Mutating a Nanobody Interface Against a Bradyrhizobium Cupin Domain Protein

The target was a cupin domain protein from Bradyrhizobium, and its sequence, which may be one domain of the full protein, was: MHNHLRAAVLVTGGILLGLGSSEVIHAQMPGLATKQIFKTDLSNLPGQEAIIYASEWPPGFRLPLHKHEGGHEFVYVIEGEQTFEIDGVGTKIVKAGEIVYTPPDTAHFGRNATDRISKTLVIRIKDKDKPVTTEVK

The starting binder, a nanobody numbered sequentially along the chain shown, was: QVQLQESGGGLVQAGGSLRLSCAASGSISSDYLMGWYRQAPGKQRELVAVIFRSFIDYADSVKGRFTISRDNAKNTVYLQMDSLRPEDTAVYYCNAFNFITEEPAYWGQGTQVTVSS

The predicted pose of the binder on its target:
């Protein structure tokens, strides 16, 4: 059987496969974008859902000020360090293995104030019919 | 469904300028955080600049030299690159991330920028 090409799915650097291996460009993209890992209704909380996703944050960048209408946010830092500015709370520096909670409708933003990548796991418990994010001007 | 097409890359001497464009095939609402990323050979892709409505931010390595802008009427995002250095040599990618829904981002195919010394 000719499955010896299974090893060829390993991307070797992108030069030779850059034309046909766009997965290297799209897969595991670090940035402000999120990757949803899990989503479920909550059986005893009608109209609410849980969403779990992972995010990667390049050094030095921040998100715009925002809030989550009807949404609880827990951010666990998997790797690196993350800084959060949370209205009514102030500055929270969250190290790997630590978690921060942002209550619903609370203006906040995160940033990676370090020179290394930061990786986070986000757990959101929210009203299903509300947007995930609302900008705060 | 959004498709992104970068253009404006090329070969330029150090100290020169280039303007990259990222045209979107679908309507990009004001809900999208638009970004430019770059990847040099053998290096990880890095975020260069982001724009979301009036919010703009830059990587430290390009502050003062690069300017991101957005023309919503043309569904286009620009990166003006001035005072180019050999270290700016990379493939530049456009990214569209719906900041309001946080759905997975769309990426362009990239445009090569080469800065000779």
């Amino acid at each position: 059987m000719h499955n010896h090409l299974r090893a060829a799915v390993l991307v070797t650097g992108g030069i030779l496969l850059g034309l046909g291996s766009s997965e290297v460009i799209h897969a595991q993209m670090p940035g402000l974008a999120t990757k949803q890992i899990f989503k479920t209704d909550l059986s005893n909380l009608p109209g609410q859902e849980a969403i779990i996703y992972a995010s990667e944050w390049p050094p030095g960048f921040r998100l715009p000020l925002h809030k989550h209408e009807g949404g609880h946010e827990f951010v666990y830092v998997i790797e690196g360090e993350q800084t959060f500015e949370i209205d009514g709370v102030g500055t929270k520096i969250v190290k790997a293995g630590e978690i921060v909670y942002t209550p619903p409708d609370t203006a906040h933003f995160g940033r990676n104030a370090t020179d290394r990548i930061s990786k986070t796991l986000v757990i959101r418990i929210k009203d299903k019919d509300k947007p995930v994010t609302t900008e705060v001007k | 469904q959004v498709q992104l097409q970068e253009s404006g890359g090329g070969l330029v001497q150090a100290g020169g300028s280039l303007r990259l464009s990222c045209a979107a095939s679908g309507s990009i609402s004001s809900d999208y955080l638009m970004g430019w990323y770059r990847q040099a050979p053998g290096k990880q892709r890095e975020l260069v600049a982001v724009i979301f409505r009036s919010f703009i931010d830059y990587a430290d390595s390009v502050k003062g030299r690069f300017t991101i802008s957005r023309d919503n009427a043309k569904n286009t995002v620009y990166l003006q690159m001035d005072s180019l250095r050999p270290e700016d040599t990379a493939v530049y990618y456009c990214n569209a991330f719906n900041f309001i829904t946080e759905e997975p981002a769309y990426w362009g195919q990239g445009t090569q920028v080469t800065v000779s010394s």

All structures here are computed models, and the binding outcomes were likewise estimated from predicted interfaces; none of them has been measured.

F55→Q, in CDR2, gave a mutant with lower predicted affinity than the template, which here was the starting nanobody. F55 had packed against R62, L63 and P64 in a loop of the target. Q55 kept only P64 and added a hydrogen bond to the target's E135, while the nanobody's W107 picked up a contact with P30. The likely reason is that a polar side chain gave up more nonpolar contact than one hydrogen bond returned. The template was unchanged.

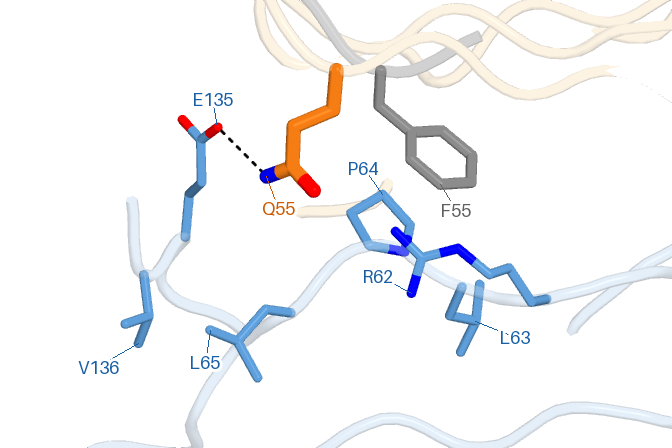
Close-up of F55→Q, with the old side chain in gray, the new one in orange and target residues including R62, L63, P64 and E135 in blue. In every panel, a dashed line is a polar contact in that particular model; only those that persist from model to model count as bonds in the text.

L33→A, in CDR1, was predicted to be harmful. In the template, L33 packed on the target's P64; the much smaller A33 held no lasting contact with the target. The modelled pose also shifted, and V50 in CDR2 lost its packing on the target's F61, though W107 gained P30. Alanine was probably too short to fill the space leucine had occupied. The template stayed as it was.

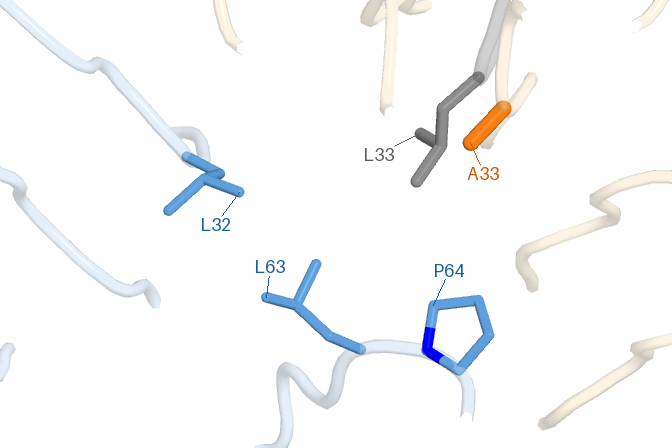
Close-up of L33→A beside target residues L32, L63 and P64.

L33→H + F55→Y + Y58→F + F99→P changed CDR1, CDR2 and CDR3 together, and the mutant ranked far lower than the template. In the template, L33 packed on P64, F55 on R62, L63 and P64, and Y58 had no steady contact. F99 packed on the target's L63, P64, H66 and T133, and its backbone hydrogen-bonded to T133. The model could not place this mutant reliably, so its new contacts cannot be read, and the drop cannot be assigned to any one mutation. The set was not carried forward.

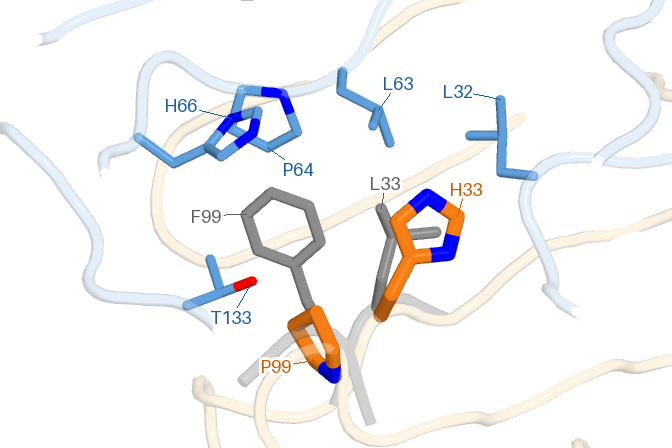
Close-up of L33→H and F99→P, with the mutant laid onto the template's pose, near target residues L32, L63, P64, H66 and T133.

R53→Q, in CDR2, lowered predicted affinity. R53 had formed a salt bridge with the target's E135. The uncharged Q53 came only loosely near E135 and K137, and the pose shifted. Losing the attraction between opposite charges, with no firm contact in its place, is a plausible cause. R53 was retained.

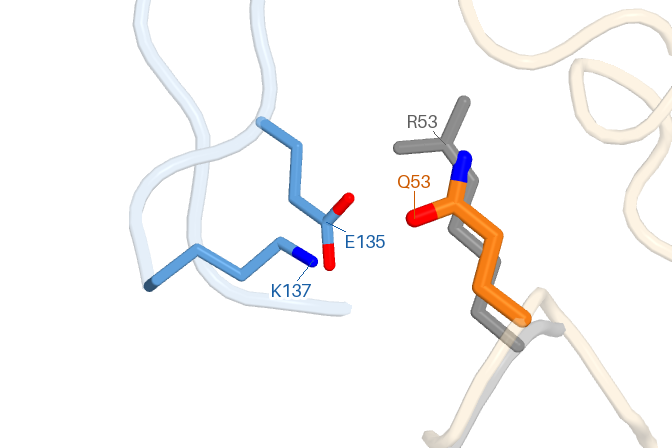
Close-up of R53→Q beside target residues E135 and K137.

F55→L tested a smaller, still nonpolar side chain in CDR2, and this mutant too ranked lower than the template. L55 still packed on the target's P64 but no longer on R62 or L63. Nearby, the nanobody's D57 formed a salt bridge with R62, which evidently did not make up the difference. Leucine is nonpolar like phenylalanine but smaller and not aromatic, so lost contact area is the likelier explanation. F55 remained in the template.

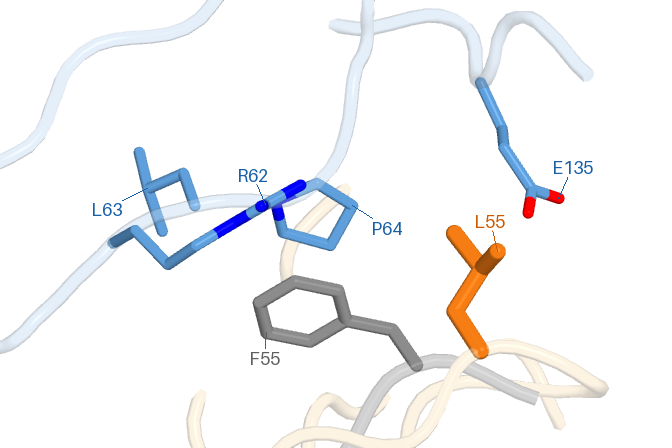
Close-up of F55→L beside target residues R62, L63, P64 and E135.

R53→G + F55→S + D57→Y + F99→I altered three CDR2 positions and one in CDR3, and predicted affinity was far lower. The template's R53 paired with E135, F55 packed on R62, L63 and P64, and D57 only grazed G60 and R62. F99 contributed packing on L63, P64, H66 and T133 along with its backbone hydrogen bond. No dependable placement emerged for the mutant, so what replaced those contacts is unknown. Two aromatic side chains and a charged one were lost at once, and their effects cannot be separated. The template did not change.

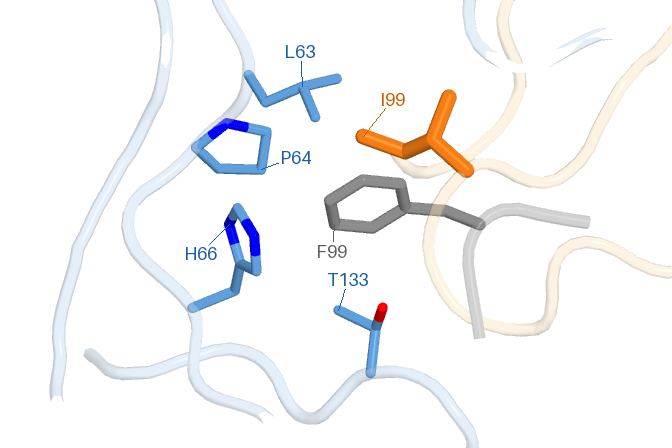
Close-up of F99→I beside target residues L63, P64, H66 and T133.

F55→M + Y58→W + I100→S + E102→F was predicted to be strongly harmful. M55 kept P64 but lost R62 and L63, and W58, like Y58 before it, had no steady contact. In CDR3, the backbone hydrogen bonds between I100 and T133 gave way to a slight approach of S100 to V132 and T133. E102 had hydrogen-bonded to Y53 and T133, formed a salt bridge with R124 and packed on V132; F102 instead packed on T34, L63, V132 and T133. The pose shifted, V50 lost F61, D57 gained a salt bridge with R62, and F97 gained L63. One possible reading is that the new packing did not repay the lost polar contacts, but the mutations were not tested apart. None was kept.

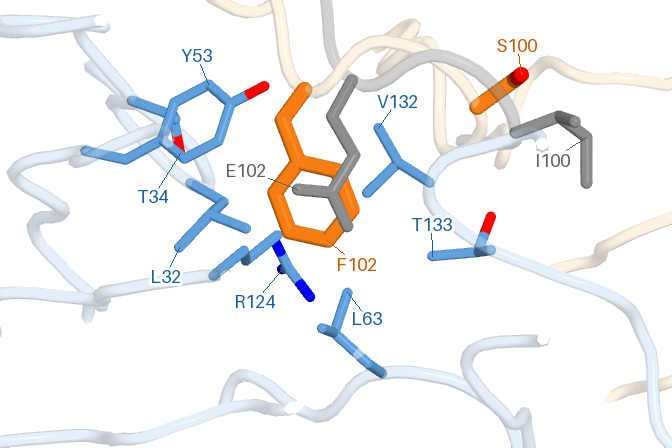
Close-up of I100→S and E102→F beside target residues T34, Y53, L63, R124, V132 and T133.

R53→Q + I100→R + E102→G + P104→T gave a mutant that ranked lower. Q53 again came only near E135. R100 kept backbone-to-backbone hydrogen bonding, now with both V132 and T133 of the target. G102, which has no side chain to reach with, lost the salt bridge to R124 and the hydrogen bonds to Y53 and T133, leaving a faint approach to T34 and Y53. T104 lost the light touch P104 had made on T34. R53→Q had been harmful alone, so it may have contributed, but the shares of the others are unknown. The template was kept.

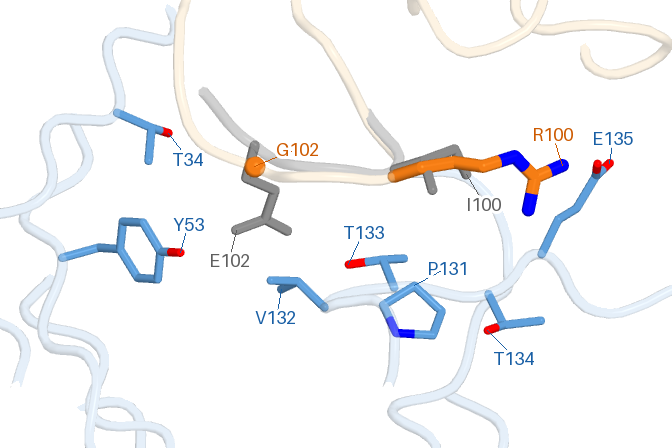
Close-up of I100→R and E102→G beside target residues including T34, Y53, V132, T133 and E135.

R53→N left the predicted ranking about level with the template. N53 exchanged the salt bridge with E135 for a hydrogen bond to the same residue, and W107 also packed on P30. Asparagine is uncharged but polar, and here, unlike glutamine, it kept a definite contact with E135, which may be why it held its place. As the mutant was no improvement, R53 stayed.

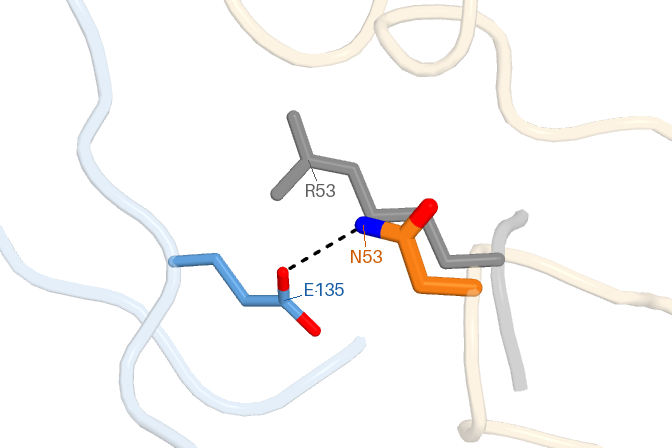
Close-up of R53→N beside target residue E135.

I100→F, in CDR3, was predicted to be harmful. I100 had met the target through backbone hydrogen bonds with T133. F100 lost these and packed on T133, T134 and E135 instead, while the neighboring F99 added a contact with E135. The larger aromatic ring gained surface contact, but perhaps at the expense of the backbone pairing. I100 was retained.

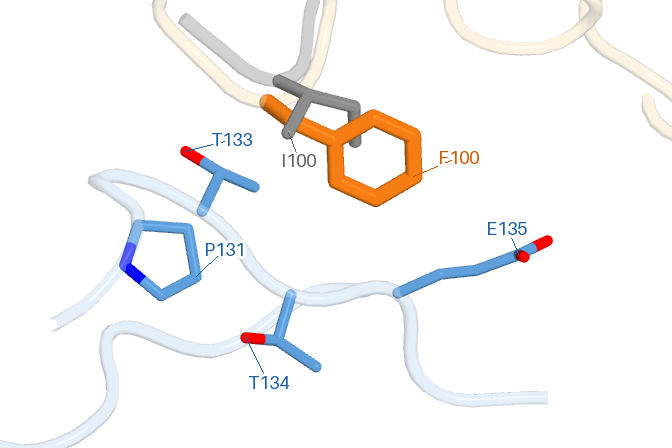
Close-up of I100→F beside target residues P131, T133, T134 and E135.

S29→N + F97→W + T101→S + E102→Q combined one CDR1 mutation with three in CDR3, and predicted affinity was higher. N29, like S29, had no steady contact, and S101 stayed as marginal near V132 as T101 had been. W97 packed on the target's T34 and L63 as well as L32, which F97 had touched alone. Q102 gave up the salt bridge with R124 but hydrogen-bonded to R124 and T133 and still packed on V132. The nanobody's R45 lost its packing on M29. The larger aromatic surface of tryptophan may have helped, though the four mutations were never separated. All four were carried forward into the new template.

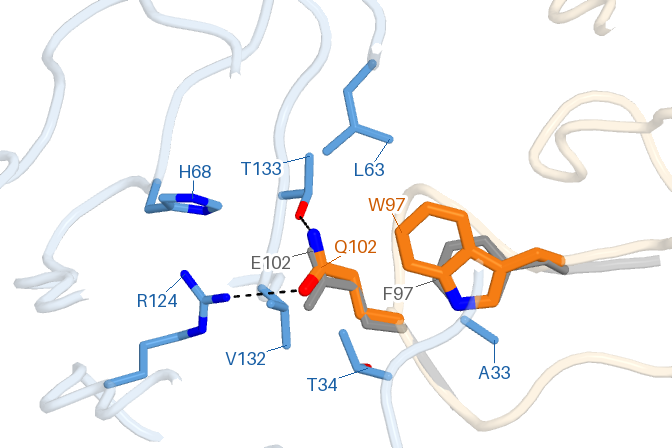
Close-up of F97→W and E102→Q beside target residues including T34, L63, R124, V132 and T133.

F55→T, made in this new template, ranked lower. F55 still packed on R62, L63 and P64 there, whereas T55 made only weak approaches to P64 and E135. Q102 gained a hydrogen bond to the target's Y53, without rescuing the result. Threonine is small and partly polar, and probably could not cover the surface the phenylalanine ring had covered. The mutation was dropped.

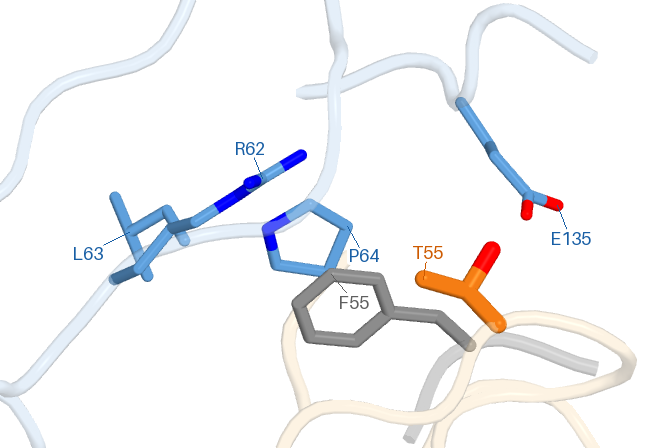
Close-up of F55→T beside target residues R62, L63, P64 and E135.

D57→V + F99→S + I100→T + Q102→R was predicted to be far worse than the template. The positions it altered included F99, with its broad packing and backbone hydrogen bond to T133; I100, with its own backbone pairing to T133; and Q102, bound to R124 and T133. D57 had only grazed G60 and R62. The mutant's position on the target was not predicted with confidence, so its contacts are unknown. Placing R102 near the target's R124 would bring like charges together, a possible but unproven part of the loss. The template stood.

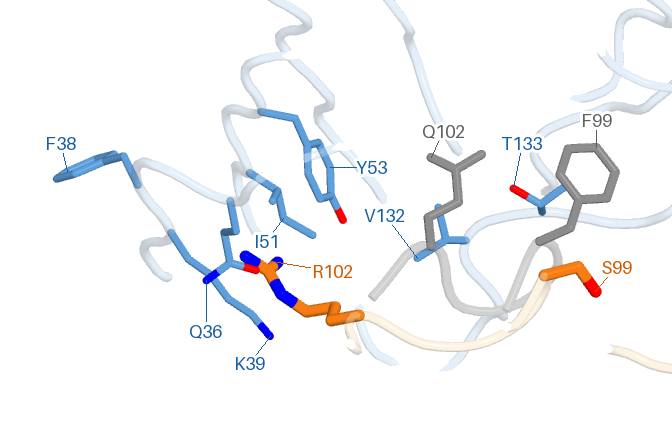
Close-up of F99→S and Q102→R, with the mutant laid onto the template's pose, near target residues including Y53, V132 and T133.

Q102→S was predicted to be harmless, ranking about level with the template. Q102's hydrogen bonds to R124 and T133 and its packing on V132 disappeared; the shorter S102 packed on Y53, and the pose shifted. The listed contacts alone would suggest a loss, so they do not explain the even result. Q102 remained in the template.

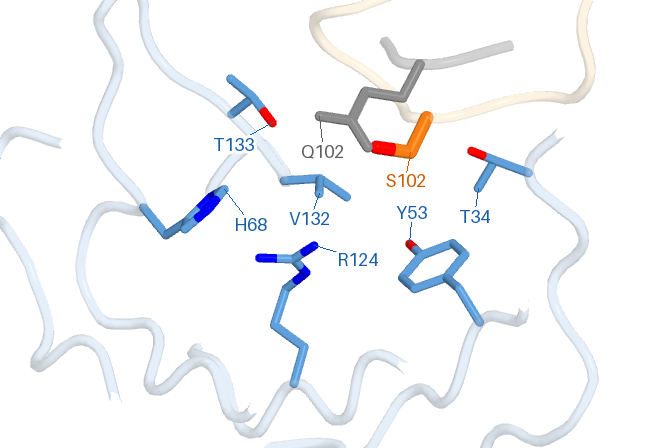
Close-up of Q102→S beside target residues T34, Y53, H68, R124, V132 and T133.

F52→N, in CDR2, brought predicted affinity down. F52 had packed on the target's P64 and E135; N52 kept E135 through a hydrogen bond but lost P64. Elsewhere, L33 and Y37 both gained packing on F61, and L47 formed backbone hydrogen bonds with P59. Those gains were not enough, perhaps because a small polar side chain suited the spot beside P64 less well than an aromatic one. F52 was kept.

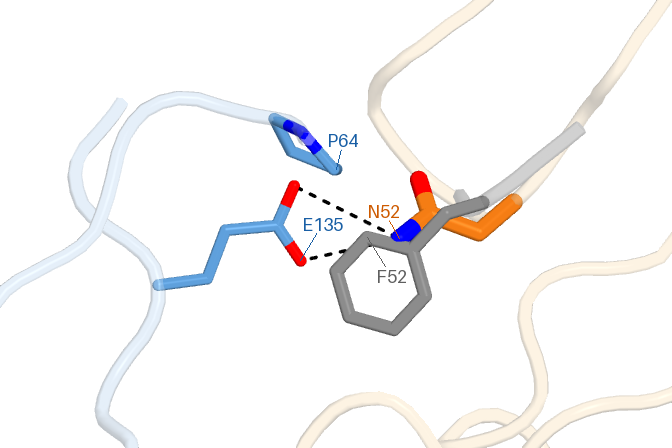
Close-up of F52→N beside target residues P64 and E135.

D57→L, also in CDR2, gave higher predicted affinity. D57 had only skimmed G60 and R62 in the target loop, while L57 packed on F61 and R62. L33 added a contact with F61 too. A nonpolar side chain probably suited the neighborhood of F61 better than a charged one. The mutation was carried forward, joining N29, W97, S101 and Q102 in the template.

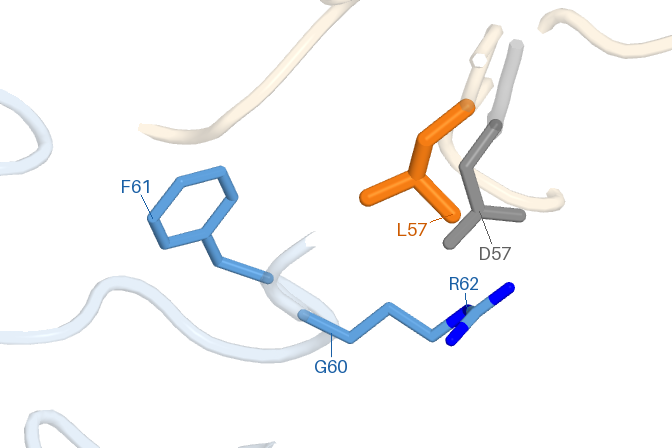
Close-up of D57→L beside target residues G60, F61 and R62.

F52→L + F55→L + L57→Y + A105→M ranked far lower than that template. L52 kept P64 but lost E135, and L55 was left with a slight touch on R62. Y57 gained more, packing on P59, G60 and F61 and hydrogen-bonding to the backbone of G60 and R62, while M105 packed on A33. The pose shifted, however: L33 lost P64, L47 lost F61, and the F99 backbone lost its hydrogen bond to T133. The new contacts did not offset the whole change, and replacing two aromatic side chains with smaller ones may have weakened the interface. The mutations cannot be ranked against one another, and none was kept.

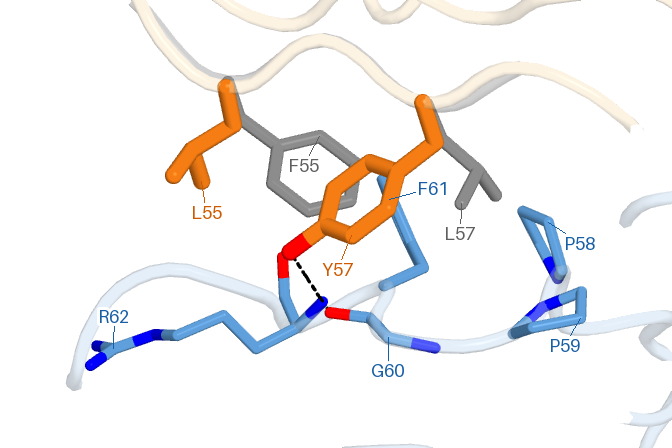
Close-up of F55→L and L57→Y, with the old binder laid onto the new pose, beside target residues P58, P59, G60, F61 and R62.

The best design overall was therefore the starting nanobody with S29→N, D57→L, F97→W, T101→S and E102→Q, which ranked far above the start in the predictions: QVQLQESGGGLVQAGGSLRLSCAASGSINSDYLMGWYRQAPGKQRELVAVIFRSFILYADSVKGRFTISRDNAKNTVYLQMDSLRPEDTAVYYCNAWNFISQEPAYWGQGTQVTVSS

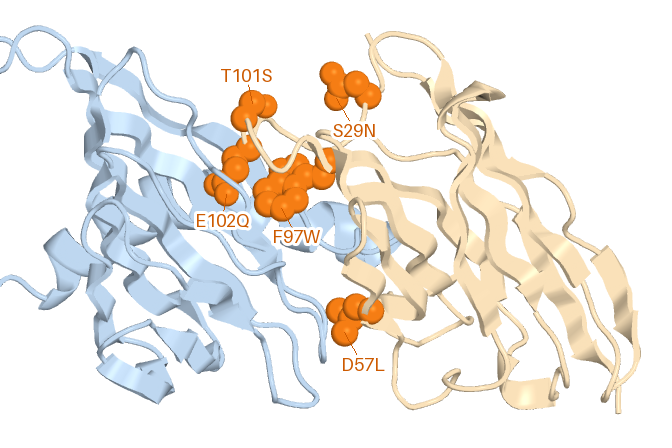
The whole complex, with the target in pale blue, the binder in pale orange and the side chains that differ from the start as orange spheres.

For this target, the predictions favored a largely nonpolar surface on the binder, set against the loop from F61 to P64 and secured by polar contacts around T133 and E135. Position 55 gave the most consistent lesson: phenylalanine outranked glutamine, leucine and threonine, each tried alone, so a large aromatic side chain was favored over smaller or polar ones. Phenylalanine was also favored over asparagine at 52, and leucine over alanine at 33. At 57, leucine was favored over aspartate; tyrosine there was tried only within a losing group.

At 53, the models favored a side chain that firmly engaged the target's E135. Arginine and asparagine did so and ranked about level, while glutamine did not and ranked lower. At 100, isoleucine was favored over phenylalanine, which suggests avoiding bulk that costs the backbone pairing with T133. F99 packed widely and also bonded to T133 through its backbone, yet it was replaced only in losing groups, so keeping it is sensible but not proven by itself.

Tryptophan at 97 is a reasonable choice for reaching L32, T34 and L63, though its benefit was never isolated from the three mutations that came with it. Position 102 appeared more tolerant: glutamine and serine ranked about level, so no single hydrogen bond there seemed essential. Overall, the predictions advise against trimming the nonpolar side chains at 33, 52 and 55, and against assuming that a new contact will repay the loss of an established one.